# A nanobody against a Lactobacillaceae DUF1659 protein

The target is a DUF1659 domain-containing protein from Lactobacillaceae, or possibly one domain of it: MQTNWQKTTITFILGTDDQPAKITLQHAIAAPDAKQVAAFGGYLAGLTGLPFRTALVATQNAVA

The starting binder is a 124-residue nanobody: QVQLVESGGGLVQPGGSLRLSCAASGFTSSIRIMAWFRQAPGKEREGVSWLAVRRGKTTYVDSVKDRFTISRHNANNTVYLQMNMLKPEDTAIYYCAAFVLLRGSGVRDYILYWGQGTQVTVSS

Predicted complex (target, then binder):
């Protein structure tokens, strides 16, 4: 049985409990490096003025 | 709906310079961030530099800081990466990426578009 990567989505959770925000990146690379994802979360915090909280990585694979 | 074409790669000696170009076409009005990534042989693709299109804010990974400069030509949606003081460890395929904003979302949703890549080789 083979699996084929189709897409990866990264959701960045920013802001505070009172004013949460999220930014979603579709068509991200397969198997993104956790340190790079966190660093980009920090970059997004700088652009938005909202504190970076966490990132969620979702990967979809097709089963042939 | 966005096409990205990189150019300007090549072979250069250590200490040399190259300027990469990324031309964006198609539905470019929704591009919010332009970026350069690279992938060295046997390594994961990693980010190199980002430019926020409207604010002009740039950032770089530490390993290229003060050697690489990302810039943009407003009139033709072209982004450049000026690479100076090149080292053998900069050898990689360099990819342009565009972060395109989707409208109508109560969440900021972006779709990444990727170019085909351009090879940079730094070798004596």
């Amino acid at each position: 049985m083979q699996t084929n990567w189709q897409k990866t989505t990264i959701t960045f959770i920013l802001g505070t409990d009172d004013q949460p925000a999220k930014i979603t990146l579709q068509h991200a690379i397969a198997a993104p490096d956790a340190k790079q994802v966190a660093a980009f979360g920090g970059y997004l915090a700088g652009l938005t003025g909202l504190p970076f909280r966490t990132a969620l990585v979702a990967t979809q694979n097709a089963v042939a | 709906q966005v096409q990205l074409v990189e150019s300007g790669g090549g072979l250069v000696q250590p200490g040399g310079s190259l300027r990469l170009s990324c031309a964006a076409s198609g539905f470019t009005s929704s591009i919010r961030i332009m970026a350069w990534f690279r992938q060295a042989p046997g390594k994961e693709r990693e980010g190199v530099s980002w430019l926020a299109v409207r604010r002009g804010k740039t950032t770089y990974v530490d390993s290229v800081k003060d050697r690489f400069t990302i810039s943009r030509h407003n009139a033709n949606n072209t982004v450049y990466l000026q690479m100076n003081m090149l080292k053998p460890e900069d050898t990689a395929i360099y990819y342009c990426a565009a972060f395109v904003l989707l409208r109508g979302s109560g969440v900021r949703d972006y779709i990444l578009y990727w170019g085909q890549g351009t090879q940079v080789t730094v070798s004596s």

Both chains are numbered sequentially, without an antibody numbering scheme. Every structure and every change in binding here comes from computation, not experiment.

The nanobody grips two surfaces. Its CDR3 runs alongside a target strand and the following loop, with R108, Y110 and L112 making backbone hydrogen bonds to the target's K22, T24 and Q26. Its CDR2 covers a target helix, where W50, A52, K57 and T59 meet the target's F40, Y43 and L47. The binder's F99 bridges the two surfaces, touching target L25 and F40. This design is the current lead as we begin.

## 1. Positions 59 and 110

The predicted effect of T to P at position 59 with Y to D at position 110 is negative. In the current lead, T59 rests against target Y43 and Y110 against target I23 and L25. The variant has no reliable placement. Proline may distort CDR2, and aspartate brings a charge to a greasy surface.

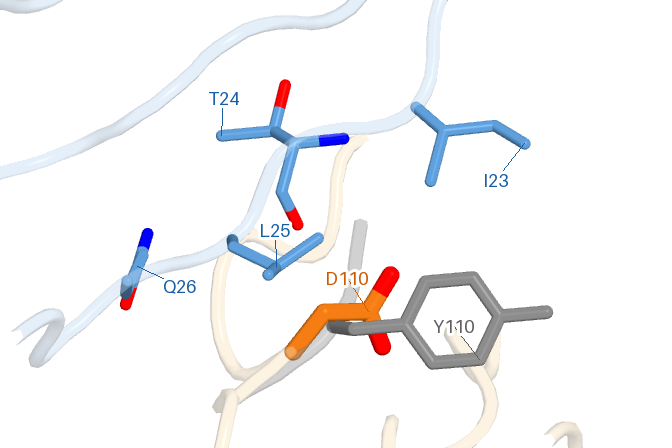
Y to D at position 110 beside target I23 to Q26, with the old side chain gray, the new one orange and the target blue. Here and below, any dashes link polar atoms that lie close in one sampled model; the text follows the consensus of the predictions, so the two can differ.

## 2. Positions 110 and 112

When Y to D at position 110 and L to I at position 112 are modeled, the complex is destabilized. Both original residues touch target L25 and pair with the target backbone, and the new pair finds no dependable pose. Aspartate is a suspect again, though isoleucine's branching could also interfere.

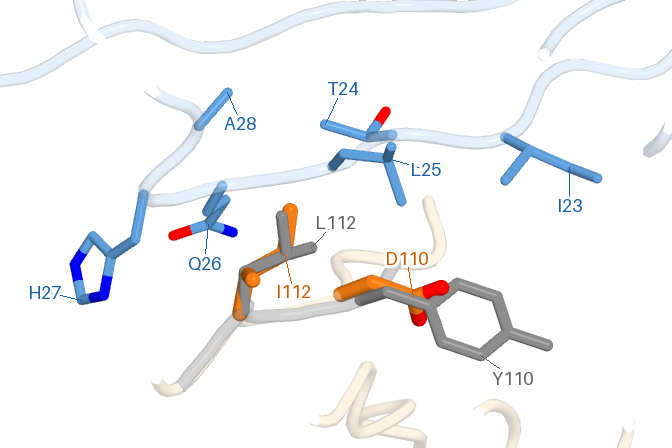
Y to D at position 110 and L to I at position 112, overlaid on the earlier pose near target I23 to A28.

## 3. Positions 50 and 108

W to I at position 50 with R to F at position 108 is a predicted regression from the current lead. W50 covers target F40 and Y43, while R108 lies along the target strand by I23. The variant's position is uncertain, but isoleucine probably covers less of the helix than tryptophan does.

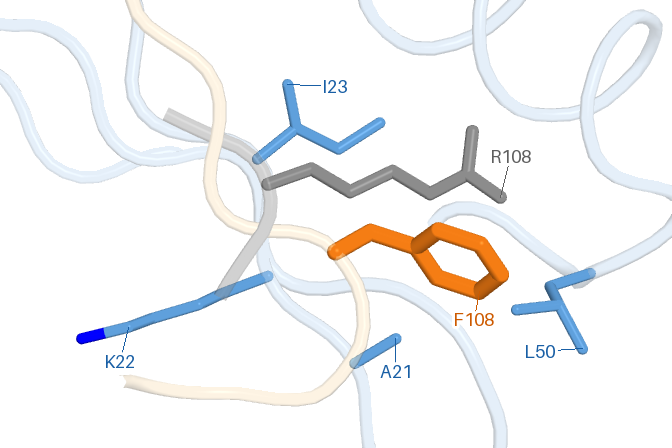
R to F at position 108 near target A21, K22, I23 and L50.

## 4. Positions 50 and 59

If we introduce W to L at position 50 and T to F at position 59, we see looser predicted binding. Both original side chains meet target Y43, and no convincing arrangement emerges without them. Adding a ring at 59 apparently does not make up for removing one at 50.

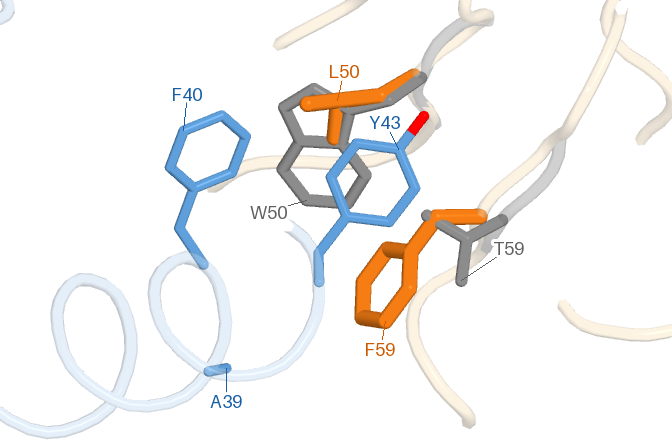
W to L at position 50 and T to F at position 59, overlaid on the earlier pose near target A39, F40 and Y43.

## 5. Positions 111 and 112

The computed effect of I to L at position 111 with L to N at position 112 is positive, and this variant becomes the current lead. The pose shifts, with CDR3 sliding two residues along the target strand. Y110 now pairs with target K22 and T24, and L111 touches target T24 and Q26 instead of Q26 and H27. N112 stays against target L25, pairs with T24, and hydrogen-bonds to Q26, reaching its backbone with the side-chain amide. Leucine cannot make that last bond, which may favor the new register.

Elsewhere, the binder's F37, E44 and W50 gain contacts with target F40, I29 and L47, respectively, while its R45, G47 and F99 let go of target I29, Q36 and F40. With so much moving, neither substitution can take sole credit.

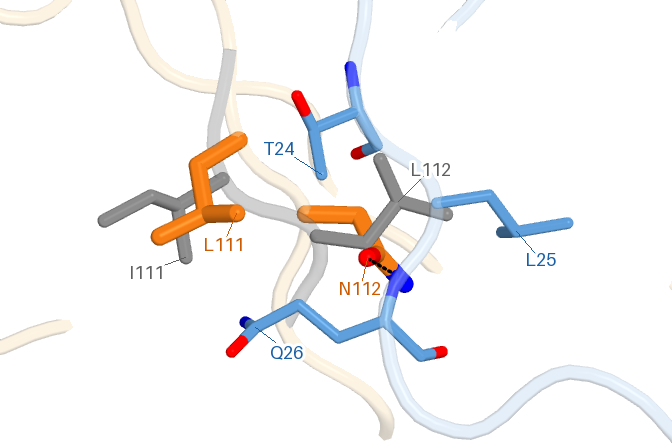
I to L at position 111 and L to N at position 112 near target T24, L25 and Q26, with the old binder overlaid on the new pose.

## 6. Positions 58 and 110

Modeling T to A at position 58 with Y to V at position 110 strongly destabilizes the complex, leaving no trustworthy pose. T58 only grazes target L47, whereas Y110 sits in the paired strand against target I23. Losing the ring seems the likelier cause, although T58 could be supporting CDR2.

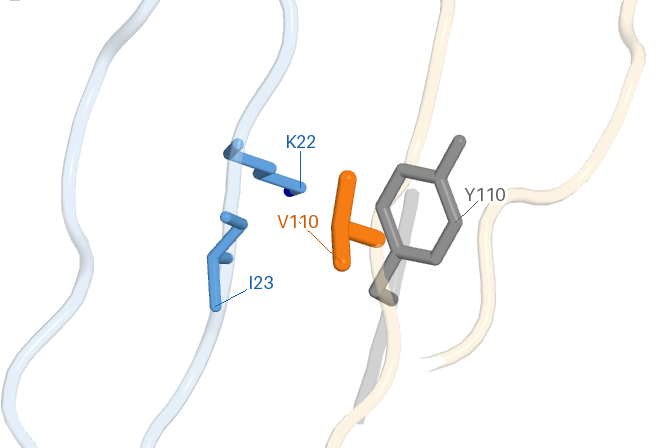
Y to V at position 110 beside target K22 and I23.

## 7. Positions 99 and 112

F to L at position 99 with N to Q at position 112 is a large predicted step back. F99 lies against target I23 and L25, and N112 bonds to the backbone of target Q26. The variant cannot be placed with confidence. Leucine may underfill the space, and glutamine's extra carbon may carry the amide past its partner.

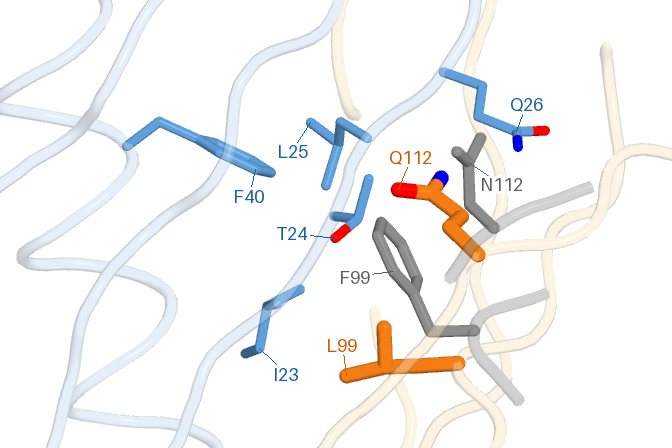
F to L at position 99 and N to Q at position 112 near target I23 to Q26 and F40.

## 8. Positions 33 and 110

With I to E at position 33 and Y to F at position 110, we expect much looser binding, and the pose becomes unreliable. I33 in CDR1 touches target L47, and Y110 touches target I23. Phenylalanine keeps the ring, so a carboxylate beside the target's leucine is the more obvious chemical mismatch.

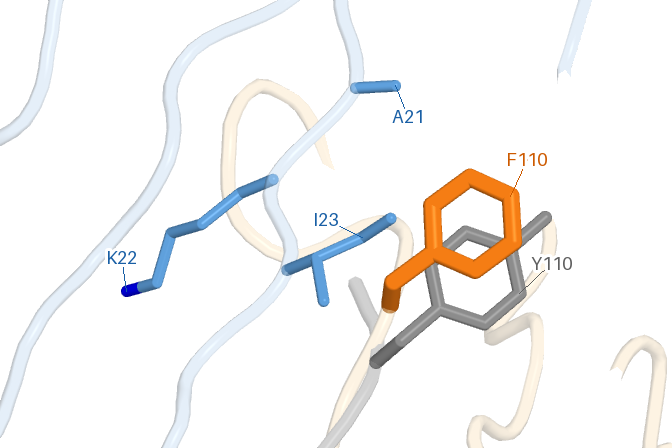
Y to F at position 110 beside target A21, K22 and I23.

## 9. Position 111

L to T at position 111 has a positive predicted effect and is carried forward. Leucine merely leans on target T24 and Q26, whereas threonine hydrogen-bonds to Q26. The binder's K57 loses touch with target L47, and N112 gives up one bond to target Q26. A hydroxyl evidently suits this polar face of the strand well enough to outweigh those losses.

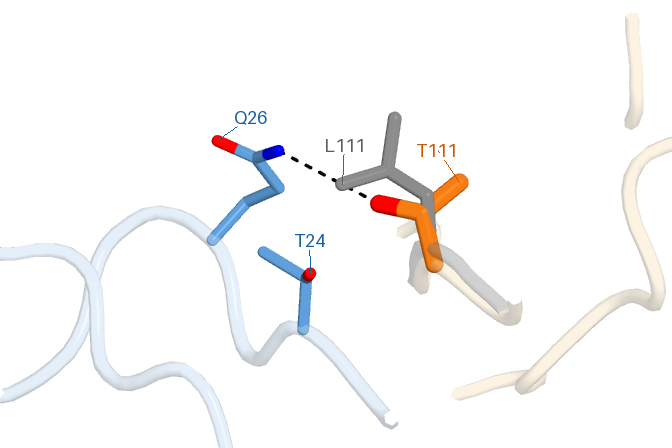
L to T at position 111 beside target T24 and Q26.

## 10. Positions 109 and 111

When D to V at position 109 and T to W at position 111 are modeled, the complex is greatly destabilized and has no well-defined pose. Valine cannot keep D109's salt bridge to target K22, and tryptophan removes the hydroxyl that bonds to target Q26. Its bulk may also crowd the strand.

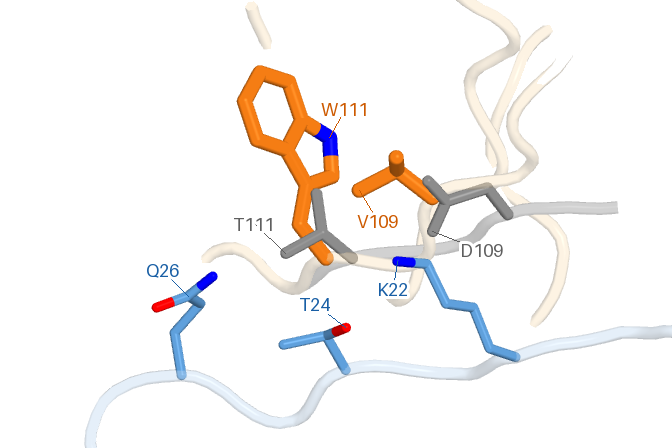
D to V at position 109 and T to W at position 111, overlaid on the earlier pose near target K22, T24 and Q26.

## 11. Positions 55 and 110

R to G at position 55 with Y to F at position 110 is predicted to fall behind the current lead. F110 keeps tyrosine's backbone pairing and its contact with target I23. R55 brushes target G46 to G49 at the helix end, but glycine makes no lasting contact, and the binder's A52 loses target L47. That points toward a loosened CDR2, without clearing F110.

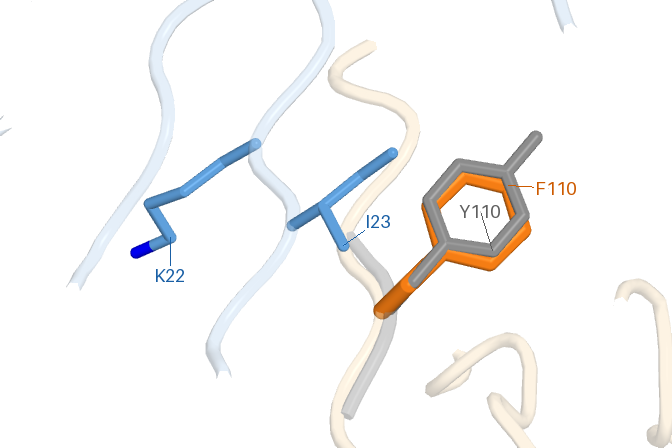
Y to F at position 110 beside target K22 and I23.

## 12. Positions 57 and 109

Introducing K to F at position 57 and D to M at position 109 gives tighter predicted binding and a new current lead. Lysine touches only target G46, while phenylalanine covers both G46 and L47. A flat ring plausibly fits well over glycine, which leaves the helix surface open. M109 gives up the salt bridge and only skims target K22, which the binder's V107 now contacts. The salt bridge is therefore dispensable in this combination.

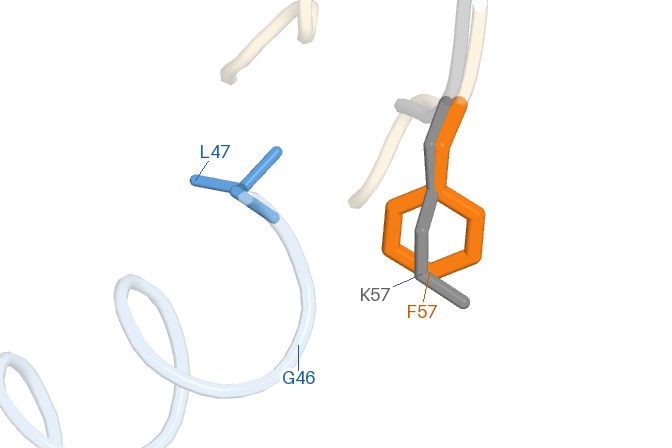
K to F at position 57 beside target G46 and L47.

## 13. Positions 33 and 55

The computed effect of I to T at position 33 with R to Y at position 55 is strongly negative, with no credible placement. In the current lead, I33 touches target L47, and R55 hydrogen-bonds to the backbone of target G46 and L47. Threonine offers less hydrophobic surface, and tyrosine probably cannot match arginine at the exposed carbonyls of a helix end.

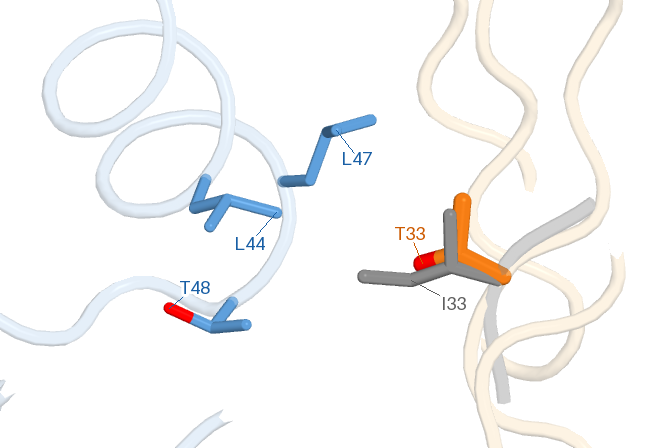
I to T at position 33, overlaid on the earlier pose near target L44, L47 and T48.

## 14. Position 111

When T to S at position 111 is modeled, the complex is essentially unaffected, and the current lead keeps threonine. Serine makes the same hydrogen bond to target Q26, suggesting that the hydroxyl matters and the methyl adds little.

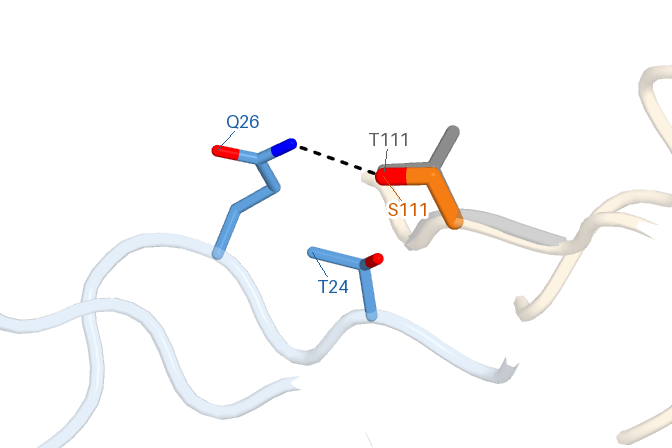
T to S at position 111 beside target T24 and Q26.

## 15. Positions 59 and 112

T to D at position 59 with N to R at position 112 is a major predicted regression, and the variant's orientation is unresolved. T59 touches target Y43 and L47, while N112 fits beside target L25 and bonds to the target backbone. Both substitutions put charge near hydrophobic residues, and arginine may also be too long.

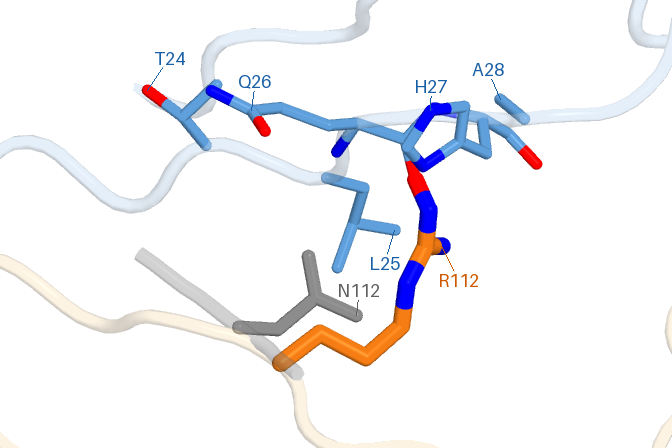
N to R at position 112 near target T24 to A28.

## 16. Positions 110 and 112

If we introduce Y to F at position 110 and N to I at position 112, predicted binding is far looser and no firm pose remains. Phenylalanine preserves the contact with target I23 in variant 11, so suspicion falls on isoleucine, which has no amide for the backbone of target Q26.

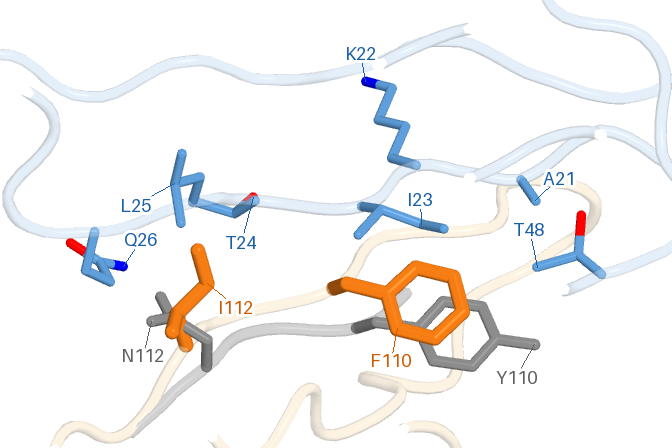
Y to F at position 110 and N to I at position 112, overlaid on the earlier pose near target A21 to Q26 and T48.

## 17. Positions 55 and 99

The predicted effect of R to K at position 55 with F to H at position 99 is sharply negative. R55 bonds to the helix end, and F99 now touches target I23, L25 and F40. The variant has no dependable fit. Lysine keeps the charge but lacks arginine's spread of donors, and histidine is probably too polar for that cluster.

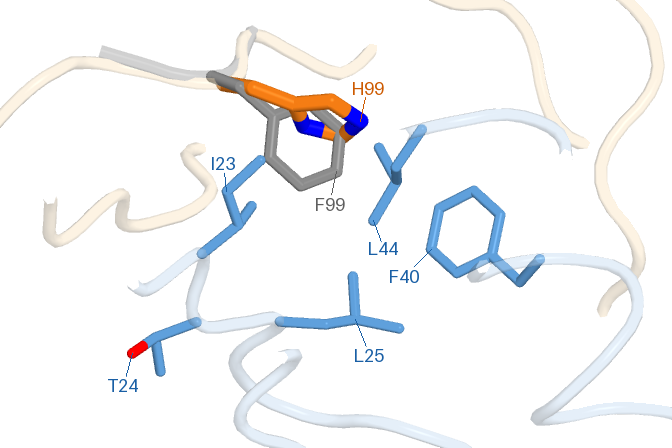
F to H at position 99, overlaid on the earlier pose near target I23, T24, L25, F40 and L44.

## 18. Positions 50 and 108

Modeling W to Y at position 50 with R to L at position 108 stabilizes the complex, and both substitutions are kept. Y50 retains tryptophan's contacts with target F40, Y43 and L47. L108 keeps the backbone pairing with target P20 and K22 and the contact with A21, and also reaches Q19. The binder's G106 gains a hydrogen bond to target Q19. The new contacts suggest a better-seated strand end, though the two substitutions cannot be separated.

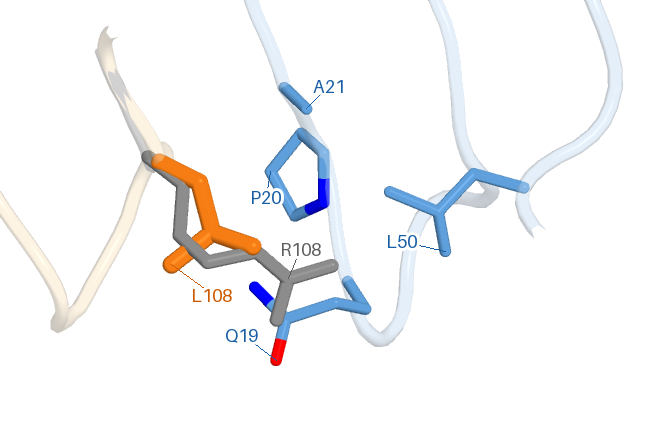
R to L at position 108 near target Q19, P20, A21 and L50.

## The final design

Variant 18 is the best overall, with a confidently modeled interface and far better predicted binding than the start: QVQLVESGGGLVQPGGSLRLSCAASGFTSSIRIMAWFRQAPGKEREGVSYLAVRRGFTTYVDSVKDRFTISRHNANNTVYLQMNMLKPEDTAIYYCAAFVLLRGSGVLMYTNYWGQGTQVTVSS

It differs from the start by Y50, F57, L108, M109, T111 and N112.

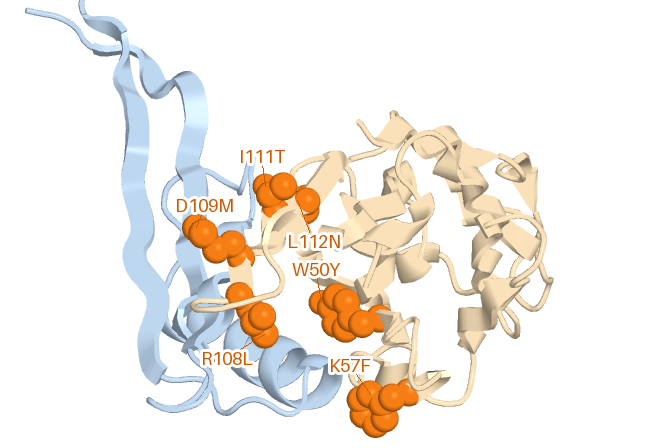
The final complex, with the target pale blue, the binder pale orange and the changed side chains as orange spheres.

## What this target wants

The predictions favor a CDR3 paired backbone to backbone with target P20, K22 and T24 through binder positions 108, 110 and 112. Along it, they favor leucine at 108, tyrosine at 110 against target I23, a small hydroxyl at 111 for target Q26, and asparagine at 112 to reach that residue's backbone. Position 109 need not be acidic.

Over the target's F40, Y43 and L47, they favor hydrophobic cover from the binder: aromatic rings at 50 and 57, isoleucine at 33, and F99 bridging to the strand. Threonine at 59 and arginine at 55, by the helix end, are worth keeping.

The predictions disfavor charge at 33, 59 and 110, aliphatic replacements for the rings at 50, 99 and 110, great bulk at 111, and longer or branched replacements for N112. Those warnings all come from paired substitutions, so only the preference for a small hydroxyl at 111 rests on changes made alone.